Mutating a minibinder against a Fibrobacter GNAT-family acetyltransferase

Target acetyltransferase, possibly a single domain of the protein: MGIEFGALKREELSDAVELSFRAYEYYEYFLNFFPDLGLRHKVIRSVLYGTWRAIMRKSHFLTVKIDGKIVGLAVLEDPHYKRPSDLQFLLHGWWNVYFSAGIKRVNAWVNMDESAGKPCHDYQHGGENIWYCSSLTVDSPFQGKGVGTQLVAFMEEYIREHGGKQLTLFTNSEKNLAFYKNRKFEVFDKRDIAIRDGLKMKSWSVKKTL

Starting minibinder, 66 residues: MSIKEEDYEEFKKEMIELLKKAEDNIEPDSEEYSELVDEFFSLLKKYGVNSVDDPLRIIVEFREKR

Predicted structure:
């Protein structure tokens, strides 16, 4: 009963959200905008459910399982991906993000996300057969054990099998950046994104020819 | 596109009823929440709402009155 790679089933969405929640709980991407733990917990879950419900039939959700349990997830947008409308995101669960955290805080976070993602989206749209990874996570107990390396290898082969030539993504963590560099990803954009008076967050956009 | 003026108050009343069902205690992974999402989609279709402007305004206003 070893390691298994596959696609996420609809009934497994809650397992995917919960493992991703554990991985994102203290990630700068959320922490810098939602410092209160209780609020942050609600926001992360609502964002993941609202986003992933809206894109599940439009995106590629790849899993790694150990003994039948999902321990890692990759979410990919191929070159034909069409983003759901803002209304679809709102209705699938983002209404609760605004309801819980208020419009000012949520919009500040959305603006950061747009700035962080812009280099990748411009790169993807400016070329051919370029895929985008919107989420890549390994459950906390399985980190540092080679699961992430194997998931990236599976993702790259999956992309090649679907005609993909390049992959791009961004990260806000120096630890994650080092991981991608060790897998031969190249940094092509680095920016400081203003969060609030005097505070900035780093964002690195990376790419790899497959 | 915005909802028609003559339908706005009725749409708002129905939206508020759904938001009351969605009070803070519904977990995002529950069947109850999933059913509420379907109700929101049905409501927007009923009134021909295809932009976030009116729904988001109503959500914000409802939150501020709590």
């Amino acid at each position: 009963m070893g390691i298994e790679f596959g696609a996420l089933k609809r009934e497994e969405l809650s397992d995917a959200v919960e493992l991703s929640f554990r991985a994102y709980e203290y990630y700068e991407y959320f922490l810098n905008f939602f410092p209160d733990l209780g609020l942050r917990h609600k926001v992360i879950r609502s964002v993941l459910y609202g986003t992933w419900r809206a894109i599940m039939r439009k995106s590629h959700f790849l899993t790694v399982k150990i003994d039948g349990k999902i321990v890692g997830l990759a979410v990919l947008e191929d070159p034909h991906y069409k983003r759901p409308s803002d209304l679809q995101f709102l209705l699938h669960g983002w209404w609760n993000v605004y309801f819980s955290a208020g419009i000012k805080r949520v919009n500040a976070w959305v603006n950061m996300d747009e700035s962080a993602g812009k280099p990748c989206h411009d790169y993807q749209h400016g070329g051919e057969n370029i895929w985008y990874c919107s989420s890549l996570t390994v459950d906390s107990p399985f980190q540092g054990k080679g699961v992430g390396t194997q998931l990236v290898a599976f993702m790259e082969e999956y992309i090649r099998e679907h005609g993909g030539k390049q992959l791009t993504l961004f990260t806000n963590s120096e630890k994650n950046l080092a991981f991608y560099k060790n897998r031969k990803f190249e940094v092509f954009d680095k920016r400081d994104i203003a969060i609030r008076d005097g505070l900035k967050m780093k964002s690195w956009s990376v790419k790899k020819t497959l | 596109m915005s909802i028609k003026e003559e339908d706005y108050e009725e749409f708002k009343k129905e939206m508020i009823e759904l938001l009351k069902k969605a009070e803070d205690n519904i977990e995002p992974d529950s069947e109850e929440y999933s059913e509420l999402v379907d109700e929101f989609f049905s409501l927007l279709k009923k009134y021909g709402v295809n932009s976030v402007d009116d729904p988001l305004r109503i959500i914000v206003e409802f939150r501020e009155k709590r």

The site is mostly helical. The target presents hydrophobic L87, L90, L91, W95, Y98 and F99, along with H92 and a second stretch bearing R45, Y49 and R53. The binder has three helices and begins by meeting the target mainly with helices 2 and 3. All structures and binding effects here are computed rather than measured. Each variant is built on the template, the best design so far, and compared with it.

1. Binder L44, in helix 2, rests against target L87 and L91. Is predicted binding lower or higher after L44K? Result: Lower, so the starting design remains the template. The variant cannot be placed reliably on the target. A likely reason is that a charged lysine is costly to bury between leucines.

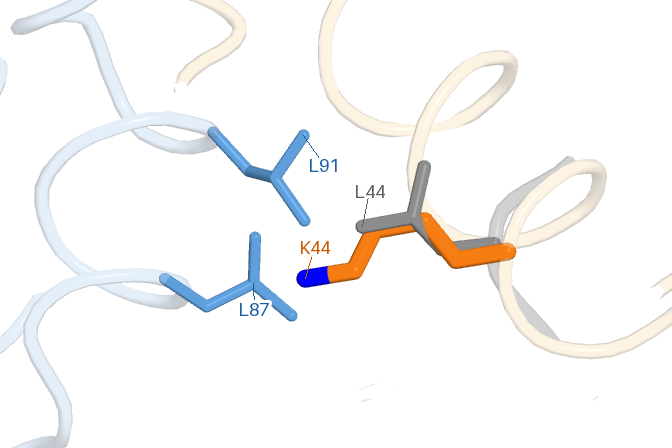
L44K is laid onto the earlier design's pose, with the old side chain in gray, the new one in orange, and target L87 and L91 in blue. In every panel, a dashed line is a polar contact in that particular model; the text counts only contacts that most of the models share.

2. Binder loop residue D29 lies against target Y49, and F40 in helix 2 touches target L91 and W95. Does D29G + F40L affect how the binder binds? Result: It seems to: predicted binding improves, and this becomes the template. G29 only grazes target S14 and Y49, while L40 keeps W95. Binder P28 trades its backbone hydrogen bond to target R53 for contact with R45, and binder Y33 also leaves R53. Smaller residues may let the binder settle differently, but neither mutation can be credited alone.

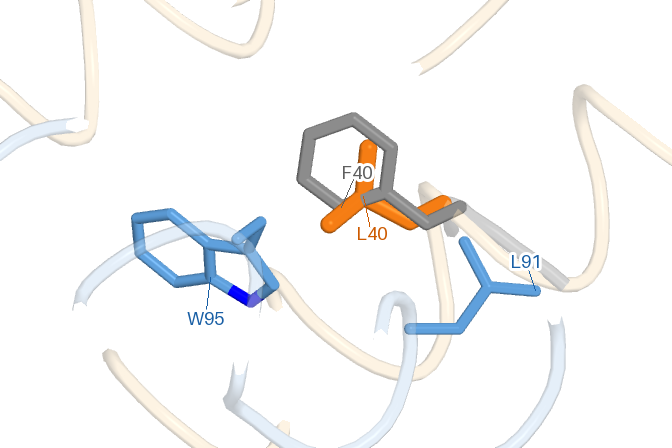
F40L is shown with target L91 and W95.

3. Binder G29 skims target S14 and Y49, and V52 in helix 3 meets target D86 and L90. Would G29D + V52I be a step backward? Result: No, the prediction is more like standing still, and the template stays. I52 keeps the same partners, D29 returns to target Y49, and the earlier R53 contacts replace the one with R45. This hints that F40L matters more in variant 2, although V52I could be masking a cost.

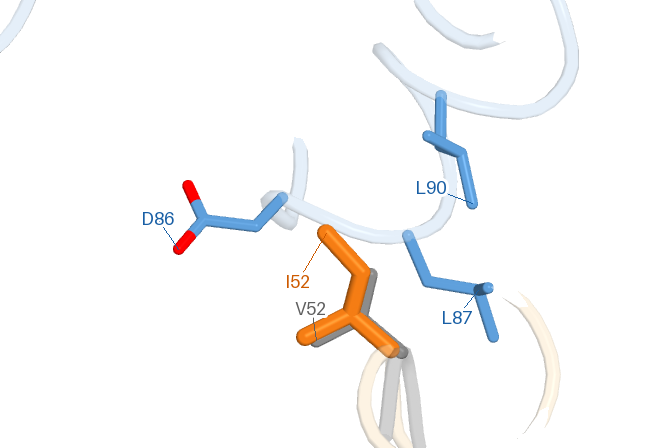
V52I is shown with target D86, L87 and L90.

4. Binder L40 contacts target W95, and loop residue S51 brushes target L87. Is binding preserved, improved, or reduced following L40Y + S51I? Result: Greatly reduced in the prediction, and the template is kept. No trustworthy bound arrangement emerges. Tyrosine may crowd a hydrophobic spot and bury its hydroxyl, or isoleucine may disturb the binder's loop.

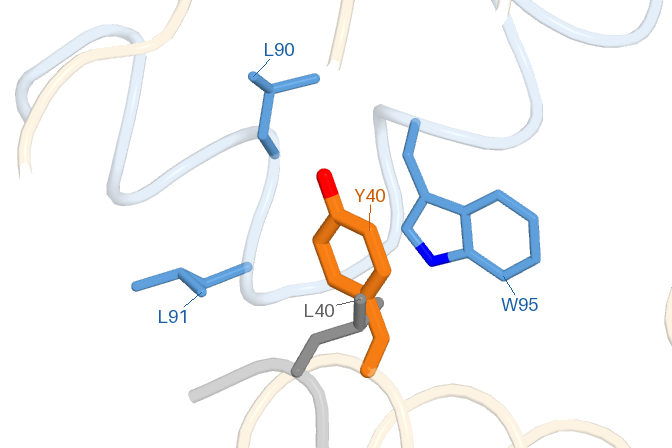
L40Y is shown with target L90, L91 and W95.

5. Binder loop residue P28 sits against target R45 and Y49, and Y33 in helix 2 against target Y49 and W95. Would P28Y + Y33N compromise the binder's hold? Result: Yes, the modelled hold is far weaker, so neither mutation is kept. The new contacts are too uncertain to describe. Losing proline's rigidity or the aromatic ring beside target W95 could each be responsible.

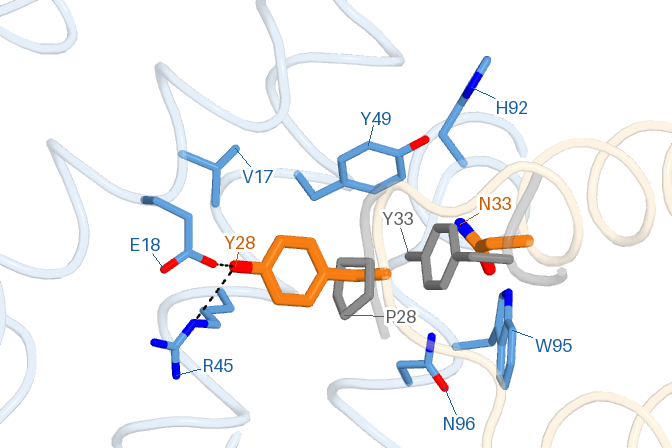
P28Y + Y33N is shown with target residues including R45, Y49, H92 and W95.

6. Binder loop residue N50 has only a glancing contact with target L87, while binder V52 meets target D86 and L90. With N50K + V52S, would the complex be more or less stable? Result: It is predicted to be much less stable, and the template stands. With no dependable structure of the complex, this variant alone cannot distinguish a poorly placed lysine from lost valine packing.

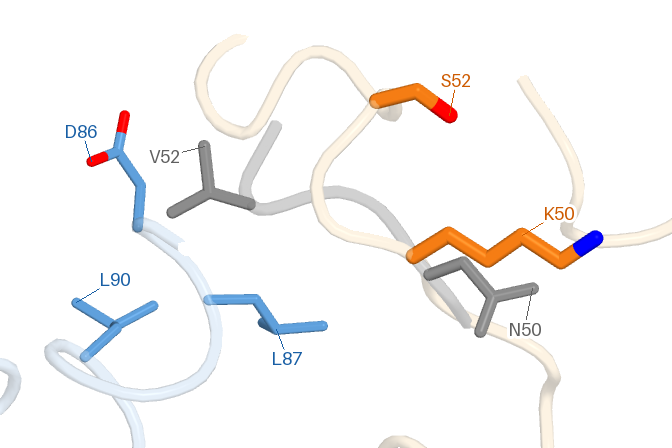
N50K + V52S is laid onto the earlier design's pose beside target D86, L87 and L90.

7. Binder F41, in helix 2, lies against target L91 and H92. Is computed binding lower or higher after F41L? Result: Lower, and the template keeps F41. L41 still touches target L91 but loses H92. Leucine probably lacks the reach and flat face that let phenylalanine cover the histidine.

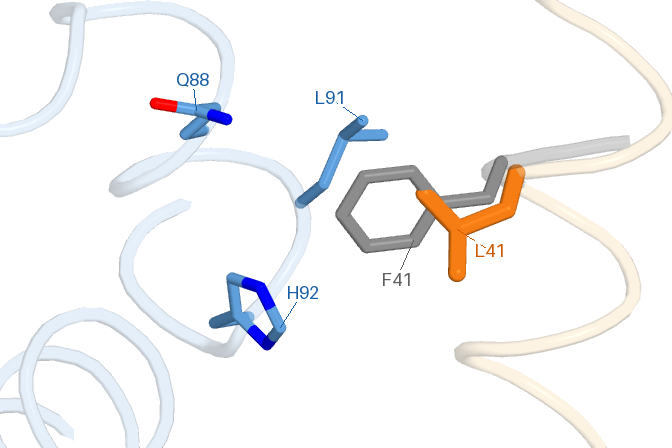
F41L is shown with target Q88, L91 and H92.

8. In the binder's loops, G29 lightly touches target S14 and Y49, and N50 grazes target L87. Does G29D + N50G affect binding? Result: It seems to: predicted binding weakens, and the template is unchanged. D29 regains target Y49, with the same shift from R45 to R53 as in variant 3, and G50 still grazes L87. The contacts do not explain the loss. Since variant 3 tolerates G29D, a loop loosened by G50 is a plausible but unproven cause.

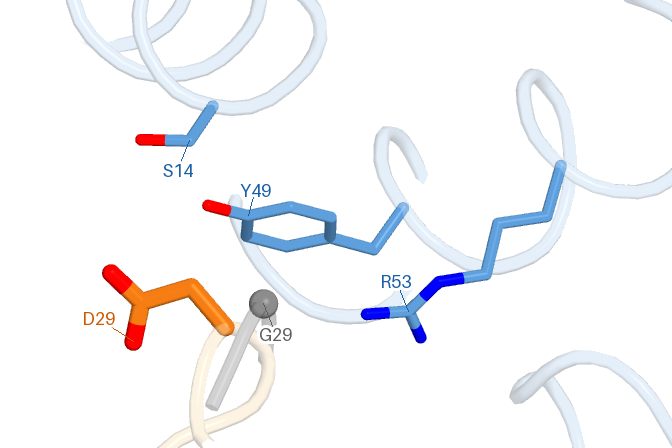
G29D is shown with target S14, Y49 and R53.

9. Binder A22, in helix 1, touches target W95, and S34 in helix 2 just reaches target Y49 and R53. Would A22I + S34M set this binder back? Result: No, predicted binding holds about level, and the template stays. I22 contacts target W95 and F99, M34 settles against Y49 and R53, and binder V52 picks up target L87. The added packing may be offset by the cost of fitting larger side chains.

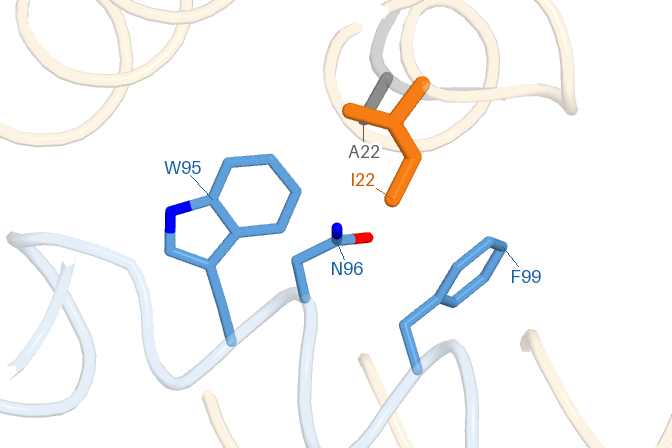
A22I is shown with target W95, N96 and F99.

10. Binder F41 covers target L91 and H92, and loop residue V49 brushes target L87. Is binding preserved, improved, or reduced following F41L + V49I? Result: Reduced, as computed, so the template remains. L41 again loses target H92, and I49 stays marginal. Binder P28 gains target S46, and binder S34 forms a hydrogen bond to target Y49. These gains apparently fail to repay the cost of F41L seen in variant 7.

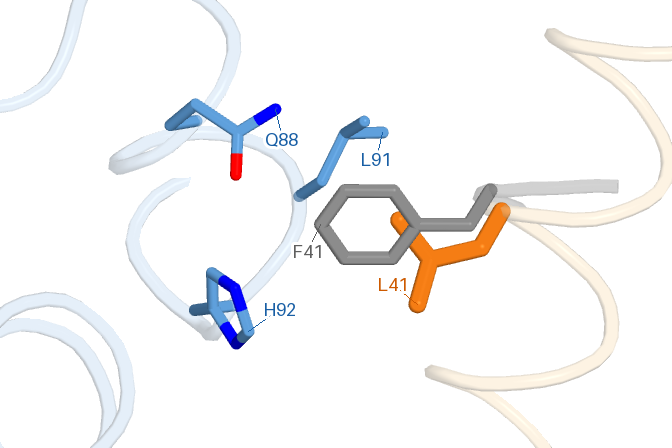
The F41L mutation of this variant is shown with target Q88, L91 and H92.

11. Binder V52 rests on target D86 and L90. Would V52S alone compromise the hold on the target? Result: Unlikely; the predicted hold stays about the same, and the template is retained. S52 touches target D86 and L87, and binder F41 gains target Q88. Valine thus seems dispensable, which points to N50K, alone or in combination, as the trouble in variant 6.

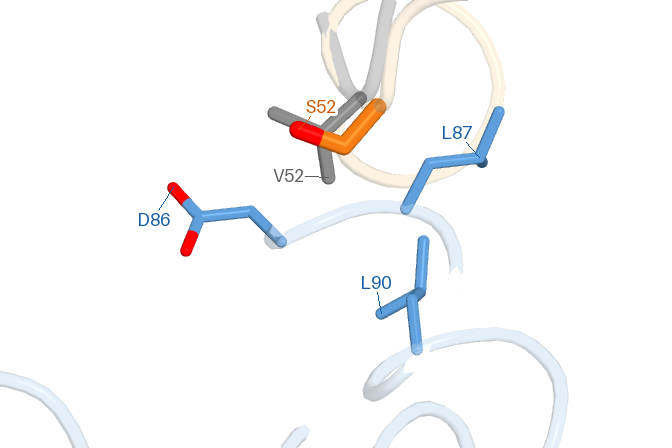
V52S is shown with target D86, L87 and L90.

12. Binder F41 contacts target L91 and H92. Binder R63, in helix 3, hydrogen-bonds to the backbone of target F99 and S100 and lies along F99, A101 and G102. With F41L + R63I, would the complex be more or less stable? Result: Less stable in the prediction, and neither mutation carries forward. The bound position is uncertain. F41L is unfavorable by itself, so the loss cannot be assigned to removing the arginine.

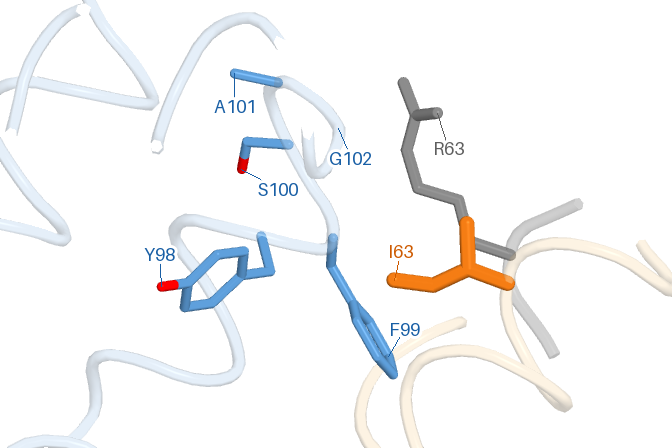
R63I is shown with target Y98, F99, S100, A101 and G102.

13. Binder L18, in helix 1, makes no consistent contact with the target. Is predicted binding lower or higher after L18F? Result: Much higher, and this variant becomes the template. F18 reaches target W95. Elsewhere, binder S34 gains a hydrogen bond to target Y49, and binder I59 leaves target L90. The larger aromatic side chain probably completes a hydrophobic pocket around the tryptophan.

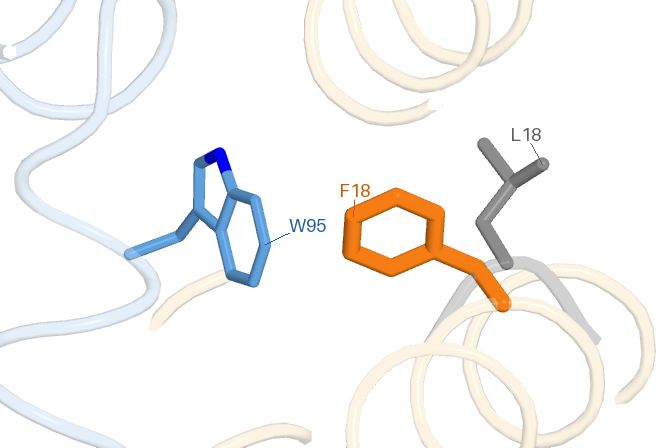
L18F is shown with target W95.

14. Binder S34 now hydrogen-bonds to target Y49, while binder R63 bonds to the backbone of target F99 and S100 and touches F99, A101 and G102. Does S34F + R63Q affect binding? Result: It seems to: computed binding improves, giving a new template. F34 lies against target Y49 and R53, Q63 keeps only F99, and binder L19 also reaches F99. Binder Y33 loses target Y49 and a hydrogen bond to the G93 backbone, and binder D38 loses its salt bridge with target R53. New packing may outweigh the lost polar contacts, though the two mutations are not separated here.

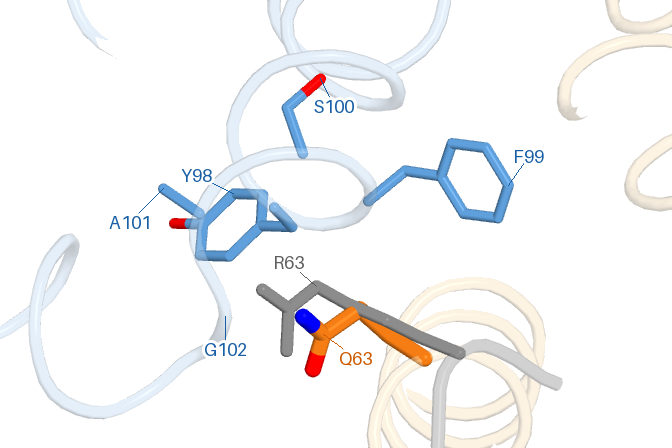
R63Q is shown with target Y98, F99, S100, A101 and G102.

15. Binder V52 now meets target D86, L87 and L90, and binder Q63 touches target F99. Would V52T + Q63R be a step backward? Result: No, predicted binding hardly moves, and the template stays. T52 keeps the same partners, and R63 recovers its bonds to the target backbone and its contact with G102. Binder L56 gains target L90, but binder I59 loses target W95, and binder R66 loses its bond to the backbone of target F99. Arginine and glutamine appear comparable here, suggesting without proving that S34F drives the gain in variant 14.

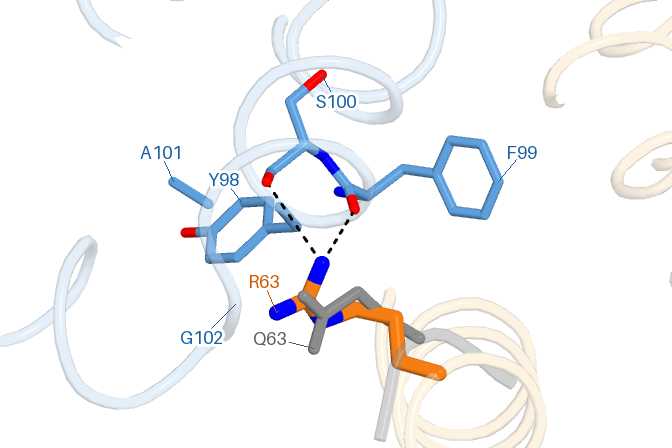
Q63R is shown with target Y98, F99, S100, A101 and G102.

The best design overall is variant 14, which carries L18F + D29G + S34F + F40L + R63Q. It is predicted to bind far better than the start, with a confidently modelled interface.

Final sequence: MSIKEEDYEEFKKEMIEFLKKAEDNIEPGSEEYFELVDELFSLLKKYGVNSVDDPLRIIVEFQEKR

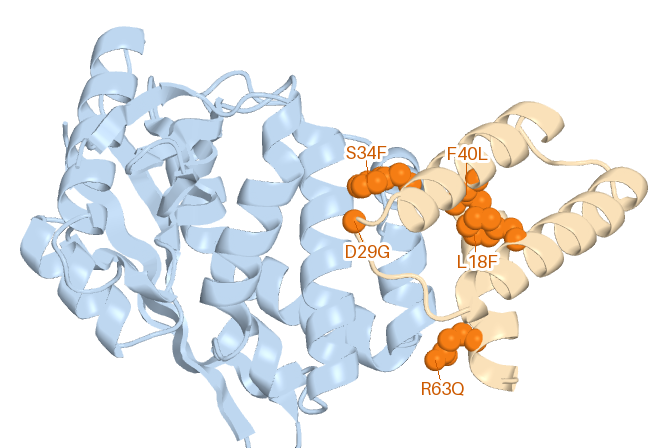
The final complex is shown with the target in pale blue, the binder in pale orange, and side chains that differ from the start as orange spheres.

The predictions favor a binder that surrounds target W95 with hydrophobic side chains. Phenylalanine at binder position 18 gives the clearest gain, joining A22, Y33, L36, V37, L40 and I59. Against target L91 and H92, they favor keeping the ring of binder F41, with nonpolar L44 beside L91. Binder helices 1 and 3 together cover target F99. Binder G29, L40 and F34, the last facing target Y49 and R53, belong to favorable pairs of mutations, so their separate value is less certain. Binder position 52 tolerates valine, isoleucine, serine or threonine, and position 63 appears to accept arginine or glutamine.

The predictions disfavor lysine at binder position 44, leucine at 41, and the pairs L40Y + S51I and P28Y + Y33N. Replacing binder N50 also calls for caution, since both variants that do so fare worse. Extra contacts or hydrogen bonds do not by themselves ensure better predicted binding.